Designing a minibinder against a Streptomyces DUF35 protein

How does a helical protein grip a surface that mixes oily side chains, acidic groups and exposed backbone? That is the problem posed by this site on a DUF35 domain-containing protein from Streptomyces.

Target: MGSGNTWWAGPSGKTEGREALLRMMRRGGEHAEPALVVCRWCGADEFEVVARECFCVGCCLPLGVPNGWEDGFPGQFPWRLEPTAAPLPPATPGPRIRREEVCWCPGGHGVFETAVAYALEDGRVRGLTVGLRCPEDGTMHLYIDDARVVPVPS

Starting binder: RRMTRREAENTLEMMEDMLEEIEEEADDDDEEAEEMVDELEENIEELREIIENNEEDFSDFREKAKRFYRMFRALMFYIRQ

In silico complex, binder last:
């Protein structure tokens, strides 16, 4: 059960909290192990989360942008997400960032450590799970729960 | 954590490269794609002005950068439909 507004308490210690985040995200079978995300461009390990995108606090590079920010999707961009069992968080098309699409922890914090887990099929990413941990209070959230990664036709 | 000037400058350069690459994919006679490219170019100029007019506070840069990436994504979806 990883619906969009459920947050779980986690360990306040950084190492233990990160391990708890990864455990929350583990899936069996052919899923890859979850991994914490570090921005490949600037090395930041915390993100602002808006409308299904995670923006690095350093350079603002979002996860899943193409052109070599290969956040598990080498050669698969552009793609879109489709829900499977759990609804996706809201994302309105267009450039404007809507306040209700910004992710906040229950304590009012908007910066998160982020972990991703991919479902692979024939070496391509077909599923995406994104987990968040608030570094201020250790609460954790399953932000995207095994969404299907669908290619956009070219 | 605060974005540094160097980070903002590097980010803008990357954005310029992204836009140049996608412009090559757009059909020359697709007016809608040209409009979207023009909007992205305007966003880049606004970002450049923020870098030029600020020494230490790039919070406005960060906000407009997120808009750039969302506009860029919309253009990518339009072109590759």
């Amino acid at each position: 059960m990883g619906s969009g507004n459920t947050w779980w308490a986690g360990p306040s210690g950084k190492t233990e909290g990160r391990e708890a985040l990864l455990r929350m995200m583990r899936r069996g079978g052919e899923h890859a192990e979850p991994a914490l995300v570090v921005c490949r461009w600037c090395g930041a390990d915390e993100f602002e989360v808006v409308a299904r995108e995670c923006f690095c606090v350093g350079c603002c590079l979002p996860l899943g942008v193409p052109n070599g920010w290969e956040d598990g999707f080498p050669g698969q961009f552009p793609w879109r997400l489709e829900p499977t069992a759990a609804p996706l968080p809201p994302a309105t098309p267009g450039p404007r960032i809507r306040r209700e699409e910004v992710c906040w922890c229950p304590g009012g914090h908007g910066v998160f450590e982020t972990a991703v887990a991919y479902a692979l099929e024939d070496g391509r990413v077909r599923g995406l799970t994104v987990g968040l941990r608030c570094p201020e209070d250790g609460t954790m959230h399953l932000y995207i729960d095994d969404a299907r990664v669908v290619p956009v036709p070219s | 954590r605060r974005m540094t000037r160097r980070e903002a400058e590097n980010t803008l350069e990357m954005m310029e490269d992204m836009l140049e690459e996608i412009e090559e994919e757009a059909d020359d006679d697709d007016e809608e794609a040209e409009e979207m490219v023009d909007e992205l170019e305007e966003n880049i100029e606004e970002l450049r002005e923020i870098i030029e007019n600020n020494e230490e506070d790039f919070s406005d840069f960060r906000e407009k950068a997120k808009r750039f990436y969302r506009m860029f994504r919309a253009l990518m979806f339009y072109i590759r439909q």

The 81-residue binder meets the target mainly through helices 1 and 3. Each mutant is built from and compared with the baseline, the best design so far. Nothing here is measured in a lab: structures and outcomes all come from computer prediction.

1. Problem: Binder Thr11 hydrogen-bonds to the backbone of target Cys59, and binder Gln81 grazes target Val152. Is T11L/Q81I predicted to mature affinity? Solution: No, it erodes it severely, leaving no reliable pose. Leucine cannot supply threonine's side-chain hydrogen bond, a plausible cause, though neither mutation is tested alone.

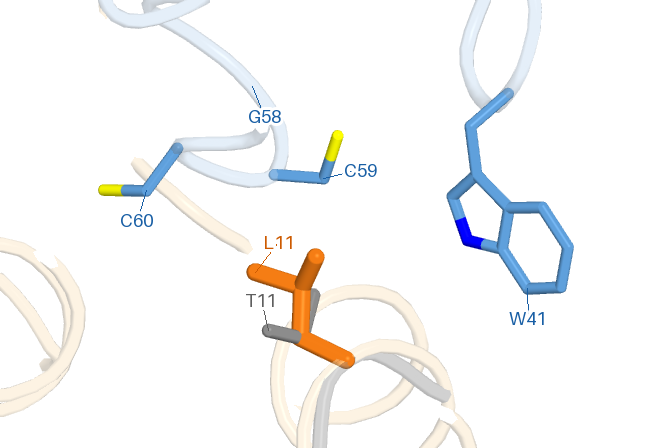
T11L, overlaid on the earlier pose near target Trp41 and Cys59, with the old side chain gray, the new orange and target residues blue. Dashes in these pictures mark polar contacts in a single prediction; the discussion ignores those that don't recur across predictions.

2. Problem: Binder Met3 touches target Cys59, and binder Asn10 has no steady partner. Binder Arg70 lies against target Pro95 and bonds to the Thr92 and Gly94 backbone. Is M3K/N10T/R70P bad news for predicted binding? Solution: Yes, it suffers badly, and no convincing pose emerges. Proline may disrupt helix 3.

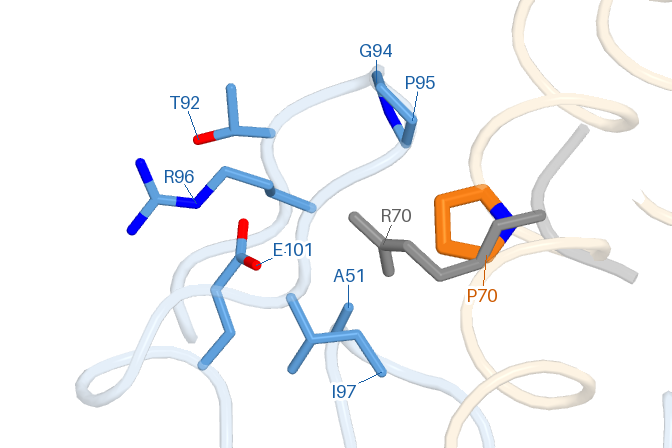
R70P near target Thr92, Gly94 and Pro95.

3. Problem: Binder Lys66 forms a salt bridge with target Glu48 and touches Phe55 and Ile97. The binder's Asp60 has no steady contact, and its Arg80 brushes target Phe77 and Pro78. Does D60E/K66I/R80Y retain less predicted affinity? Solution: Yes, it retains less. Isoleucine keeps the oily contacts but loses the salt bridge, the likeliest cost.

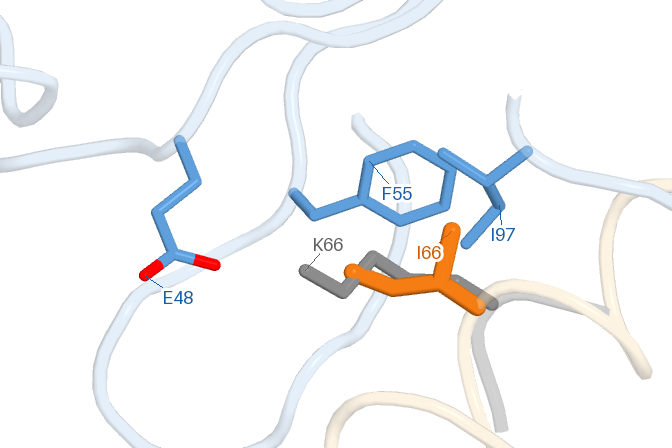
K66I with target Glu48, Phe55 and Ile97.

4. Problem: Binder Met14 rests on target Trp41 and Leu61, and binder Arg67 on target Pro95. What is the expected outcome of M14L/R67E? Solution: Probably improved binding, and this becomes the baseline. Both positions keep their partners, while binder Lys66 and Arg70 gain contacts. Leucine may fit its oily patch more firmly, but either mutation could be responsible.

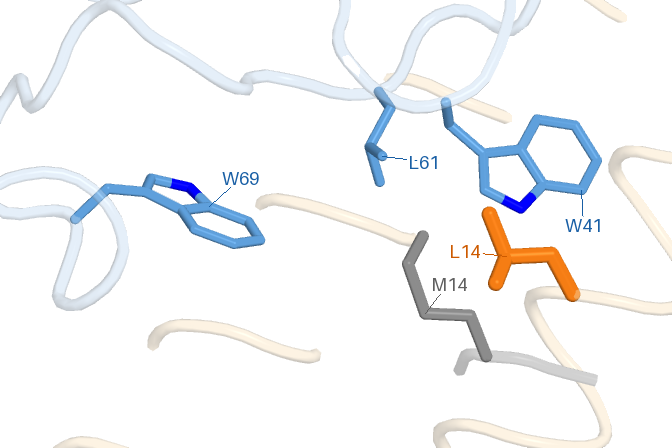
M14L with target Trp41, Leu61 and Trp69.

5. Problem: Binder Lys66 and Arg73 form salt bridges with target Glu48 and Glu53, respectively. Would K66A/R73W count as affinity-maturing in the model? Solution: No, affinity erodes sharply. The tryptophan reaches target Pro62, Gly64, Asn67 and Trp69, which apparently cannot make up for the lost charge pairs.

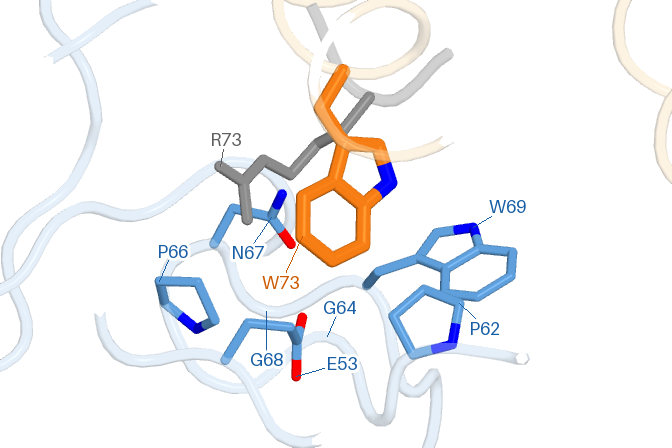
R73W near target Glu53, Pro62, Asn67 and Trp69.

6. Problem: Binder Arg1 only skims target Val57. Does R1H spell trouble for predicted binding? Solution: No, it is neutral news, and the baseline stays. Histidine settles against the same valine, but this end of the chain seems to contribute little.

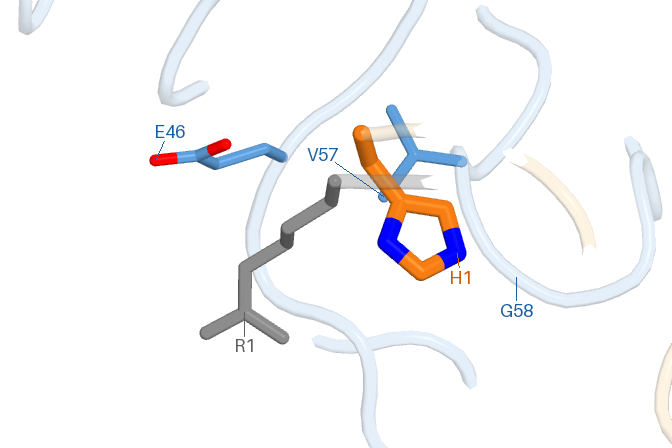
R1H near target Val57 and Gly58.

7. Problem: Binder Tyr69 covers target Phe55, Cys60, Leu61 and Pro62 and bonds to the Cys59 backbone. Binder Lys66 pairs with target Glu48, and binder Met76 grazes target Phe77. Does K66R/Y69P/M76L hold less computed affinity? Solution: Yes, it holds less. Arginine preserves the salt bridge and leucine meets target Phe77, so suspicion falls on proline, which loses tyrosine's hydrogen bond and may bend the helix.

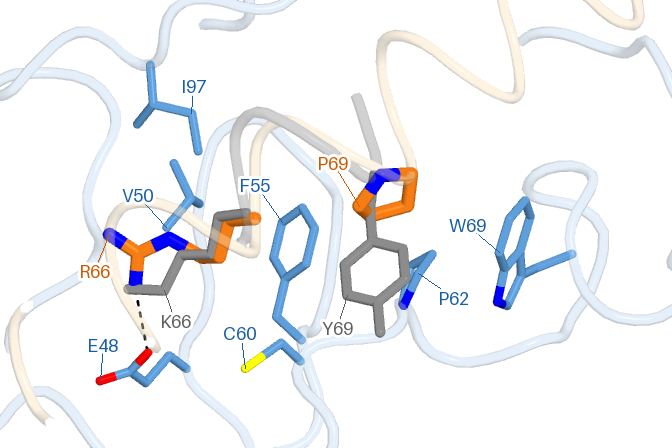
Y69P and K66R with target Glu48, Phe55 and Pro62.

8. Problem: Binder Arg80 lightly touches target Phe77 and Pro78. What should we expect from R80Y? Solution: Probably unchanged binding, so the baseline stands. Tyrosine leans on target Phe77, but contacts elsewhere both appear and vanish, with no evident net gain.

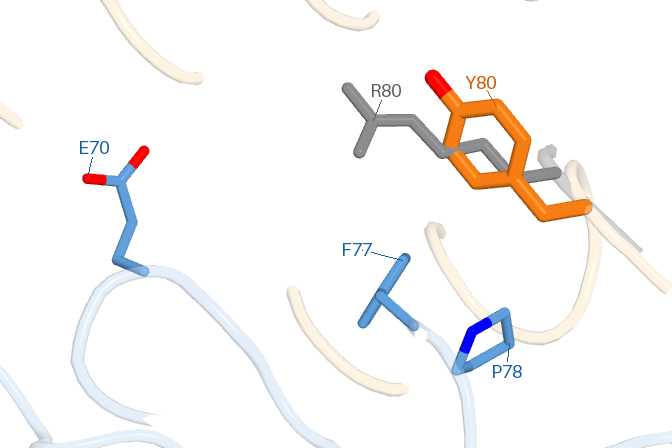
R80Y near target Phe77 and Pro78.

9. Problem: Binder Arg62 pairs with target Glu48, bonds to the Val57 backbone and touches Val57 and Cys60. Is R62K predicted to mature affinity? Solution: Yes, it does, giving a new baseline. Lysine keeps the salt bridge and Cys60 contact but lets go of Val57, while binder Glu7 meets target Gly58. These contacts do not readily explain the gain.

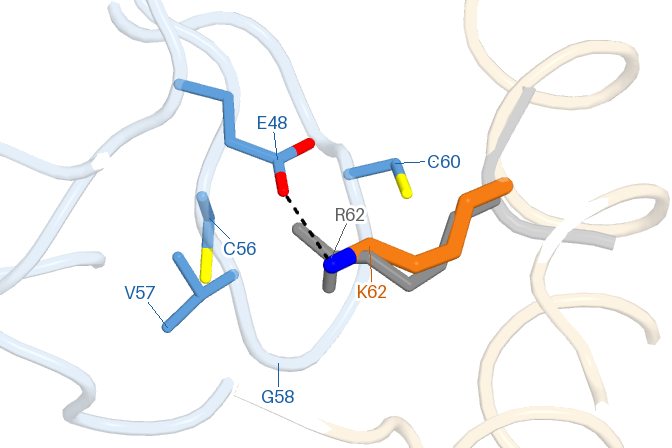
R62K with target Glu48, Val57 and Cys60.

10. Problem: Binder Met3 touches target Cys59, binder Lys66 pairs with target Glu48, and binder Met76 contacts target Trp69 and Phe77. Is M3Y/K66Y/M76W bad news in the model? Solution: Yes, binding suffers greatly. All the new rings find partners, but binder Tyr66 offers target Glu48 only a hydrogen bond. Lost charge, added bulk or both may be to blame.

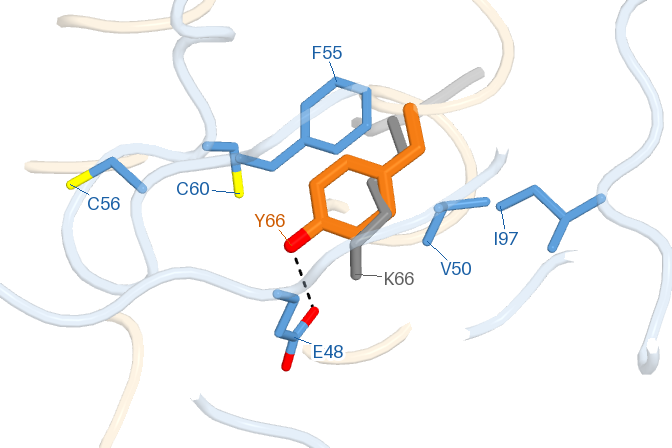
K66Y with target Glu48, Phe55, Cys60 and Ile97.

11. Problem: Binder Arg70 pairs with target Glu53, bonds to the Thr92 and Gly94 backbone, and lies against Phe55, Pro95 and Ile97. Binder Lys62 pairs with target Glu48, and binder Arg80 touches target Phe77. Does K62R/R70L/R80Y retain less predicted affinity? Solution: No, it holds more and becomes the baseline. The pose shifts. Leucine nestles among target Ala51, Pro95 and Ile97, the restored arginine bonds to the backbone from Cys56 to Gly58, and tyrosine meets Pro78. Binder Thr11 and Met15 now reach target Leu61. Earlier, R80Y was neutral and lysine beat arginine at 62, so leucine's oily fit is the likeliest contributor, though it is never isolated.

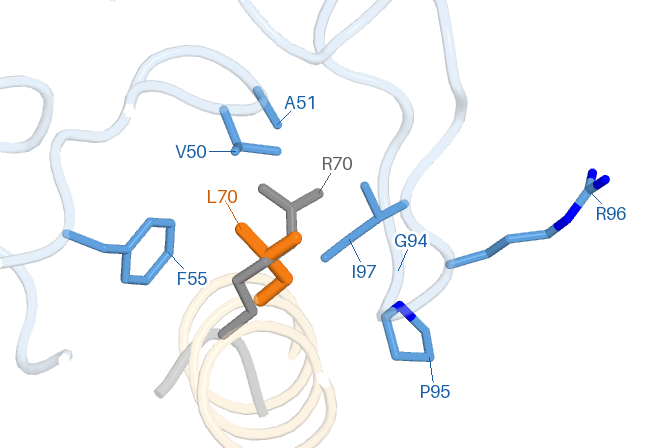
R70L with target Ala51, Pro95 and Ile97.

12. Problem: Binder Arg73 now bonds to the backbone of target Ala51, binder Met71 touches target Pro95, and binder Asp29 has no steady partner. What is the expected outcome of D29N/M71N/R73F? Solution: Probably much weaker binding. Asparagine at 71 still meets target Pro95, while phenylalanine trades the hydrogen bond for contact with Pro62, Asn67 and Trp69. Helix 1 loosens its hold on target Leu61, suggesting a disturbed fit.

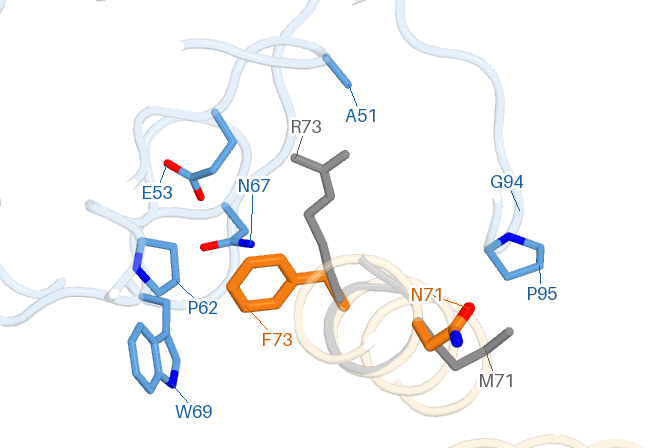
R73F and M71N near target Ala51, Pro62, Trp69 and Pro95.

13. Problem: Binder Tyr69 now hydrogen-bonds to target Glu53 and Asn67 and lies against Phe55, Pro62 and Trp69. Binder Val37 makes no steady contact. Would V37L/Y69W mature affinity in the model? Solution: No, it erodes it. Leucine stays clear of the target. Tryptophan keeps oily contacts and bonds to the target's Cys60 backbone, but loses tyrosine's hydrogen bonds, which probably matter more.

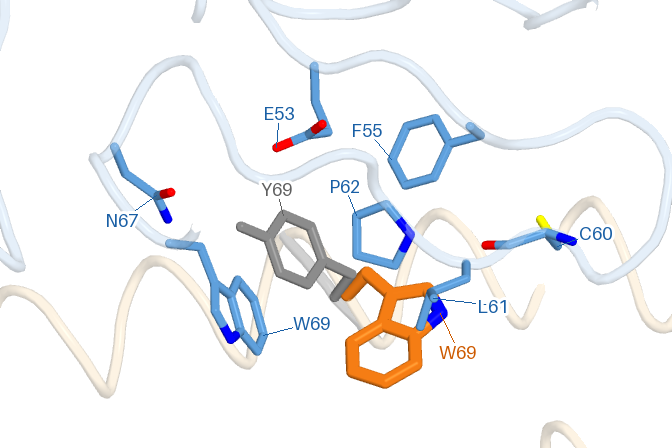
Y69W with target Glu53, Phe55, Cys60 and Asn67.

14. Problem: Binder Arg1 grazes target Val57 and Gly58, binder Met18 touches target Trp69, and binder Tyr69 bonds to target Glu53 and Asn67. Is R1H/M18E/Y69W bad news for computed binding? Solution: Yes, it suffers. Tyrosine's hydrogen bonds disappear again, and glutamate puts a charge against target Trp69, possibly an extra cost.

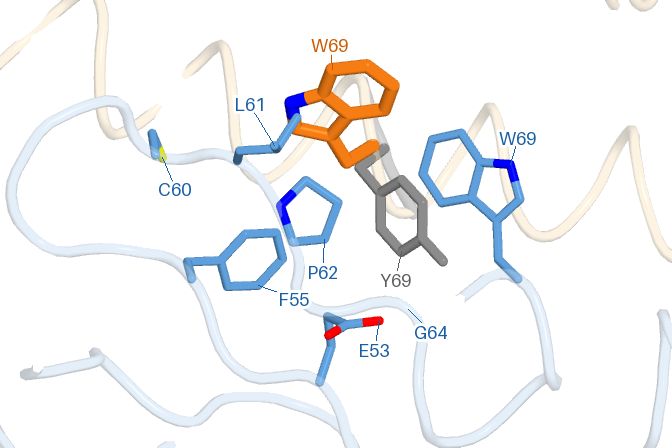
Y69W with target Glu53, Phe55, Leu61 and Trp69.

15. Problem: Binder Phe77 contacts target Asn67, Arg80 and Val152. Does F77I retain less predicted affinity? Solution: No, it retains about the same, and the baseline stays. Isoleucine merely brushes target Val152, so the ring's contacts seem dispensable.

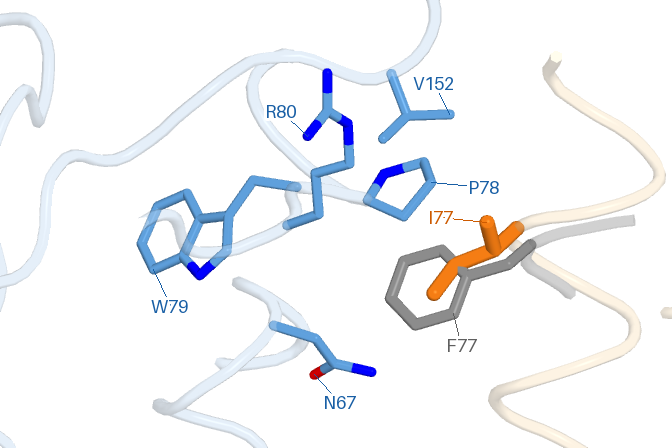
F77I near target Asn67, Arg80 and Val152.

16. Problem: Binder Met71 rests on target Pro95, and binder Arg73 bonds to the target's Ala51 backbone. What should we expect from M71N/R73F, with binder Asp29 left alone? Solution: Probably greatly diminished binding. The contacts change as in mutant 12, so this pair is damaging enough without D29N, though each mutation's share is unknown.

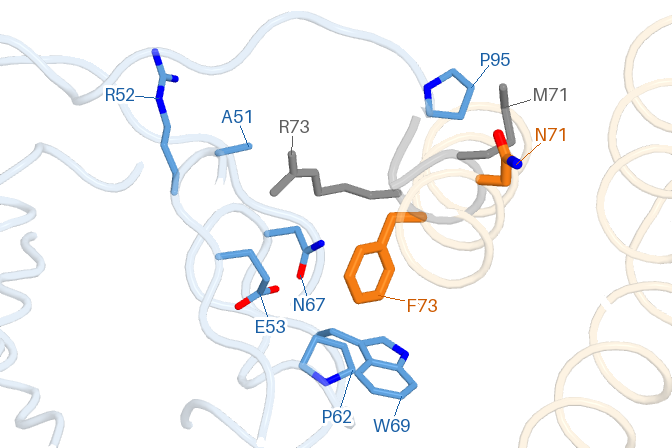
R73F and M71N near target Ala51, Asn67, Trp69 and Pro95.

17. Problem: Binder Met15 touches target Leu61. Is M15V predicted to mature affinity? Solution: No, it erodes it. Valine makes no steady contact, probably because it is too short to reach the leucine.

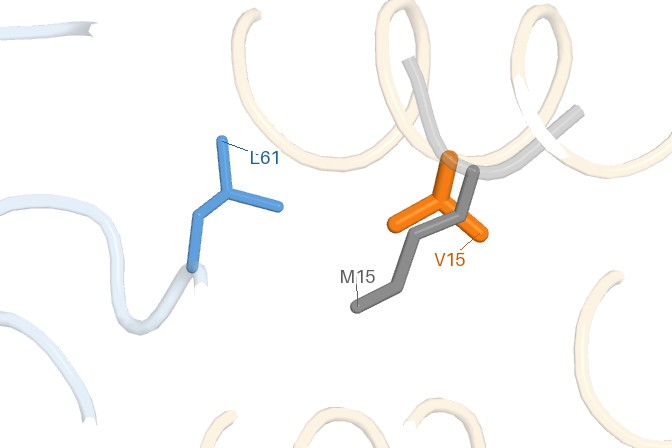
M15V near target Leu61.

18. Problem: Binder Arg1 skims target Val57 and Gly58, binder Arg6 has no steady partner, and binder Tyr69 bonds to target Glu53 and Asn67. Does R1H/R6Q/Y69W spell trouble for predicted binding? Solution: Yes, it suffers. Histidine and glutamine contribute little contact. Every Y69W mutant loses tyrosine's hydrogen bonds and the contact between binder Met15 and target Leu61, which points to tryptophan as the shared cause.

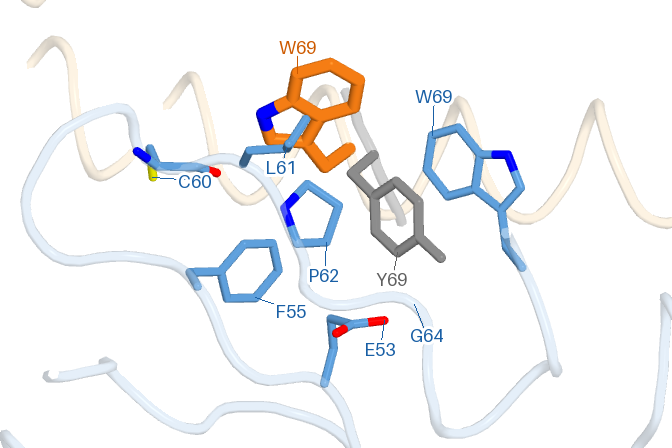
Y69W with target Glu53, Phe55, Cys60 and Pro62.

19. Problem: Binder Arg73 hydrogen-bonds to the backbone of target Ala51. Does R73A retain less computed affinity? Solution: Yes, it retains less. Alanine only grazes target Asn67, and helix 1 loses contacts with target Trp41 and Leu61. Since the mutants with aromatic rings here also decline, arginine's long polar reach seems to help position the binder.

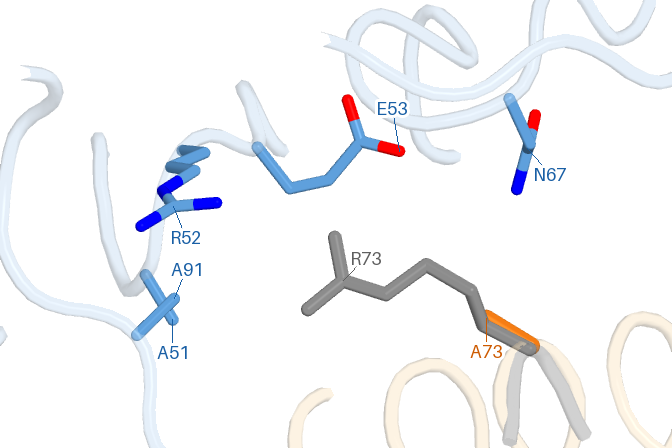
R73A near target Ala51, Glu53 and Asn67.

The best design overall is mutant 11, which carries M14L/R67E/R70L/R80Y. It is predicted to bind far better than the start, with a confidently modelled interface.

Final binder: RRMTRREAENTLELMEDMLEEIEEEADDDDEEAEEMVDELEENIEELREIIENNEEDFSDFREKAKEFYLMFRALMFYIYQ

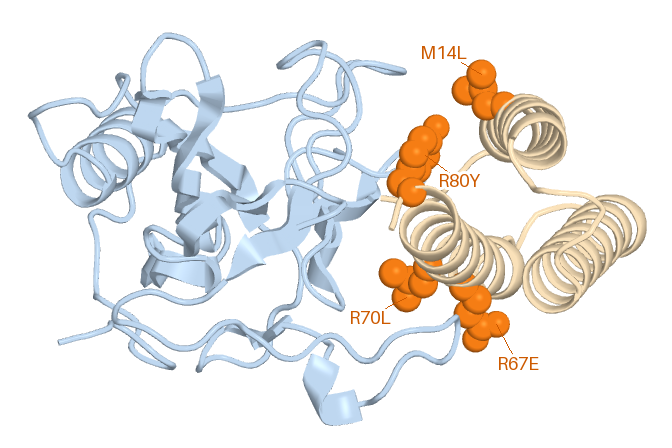
The final complex, with the target pale blue, the binder pale orange and side chains that differ from the start as orange spheres.

So what does this target want? The predictions favor polar anchors set among oily contacts, mostly along helix 3. Binder positions 62 and 66 suit positive side chains that pair with target Glu48. Binder Tyr69 offers a ring to target Phe55 and Pro62 and a hydroxyl to Glu53 and Asn67, while binder Arg73 reaches the target's Ala51 backbone. Leucine at 70 and methionine at 71 cover target Pro95.

On helix 1, the predictions favor keeping Thr11 for the target's Cys59 backbone, with oily Leu14 and a long side chain such as Met15 for target Leu61. Binder positions 1, 77 and 80 tolerate the replacements tried.

They disfavor proline in helix 3, an uncharged residue at 66, tryptophan at 69, alanine or aromatics at 73, and valine at 15. Only R73A and M15V among these are tested alone, so the other warnings are less certain.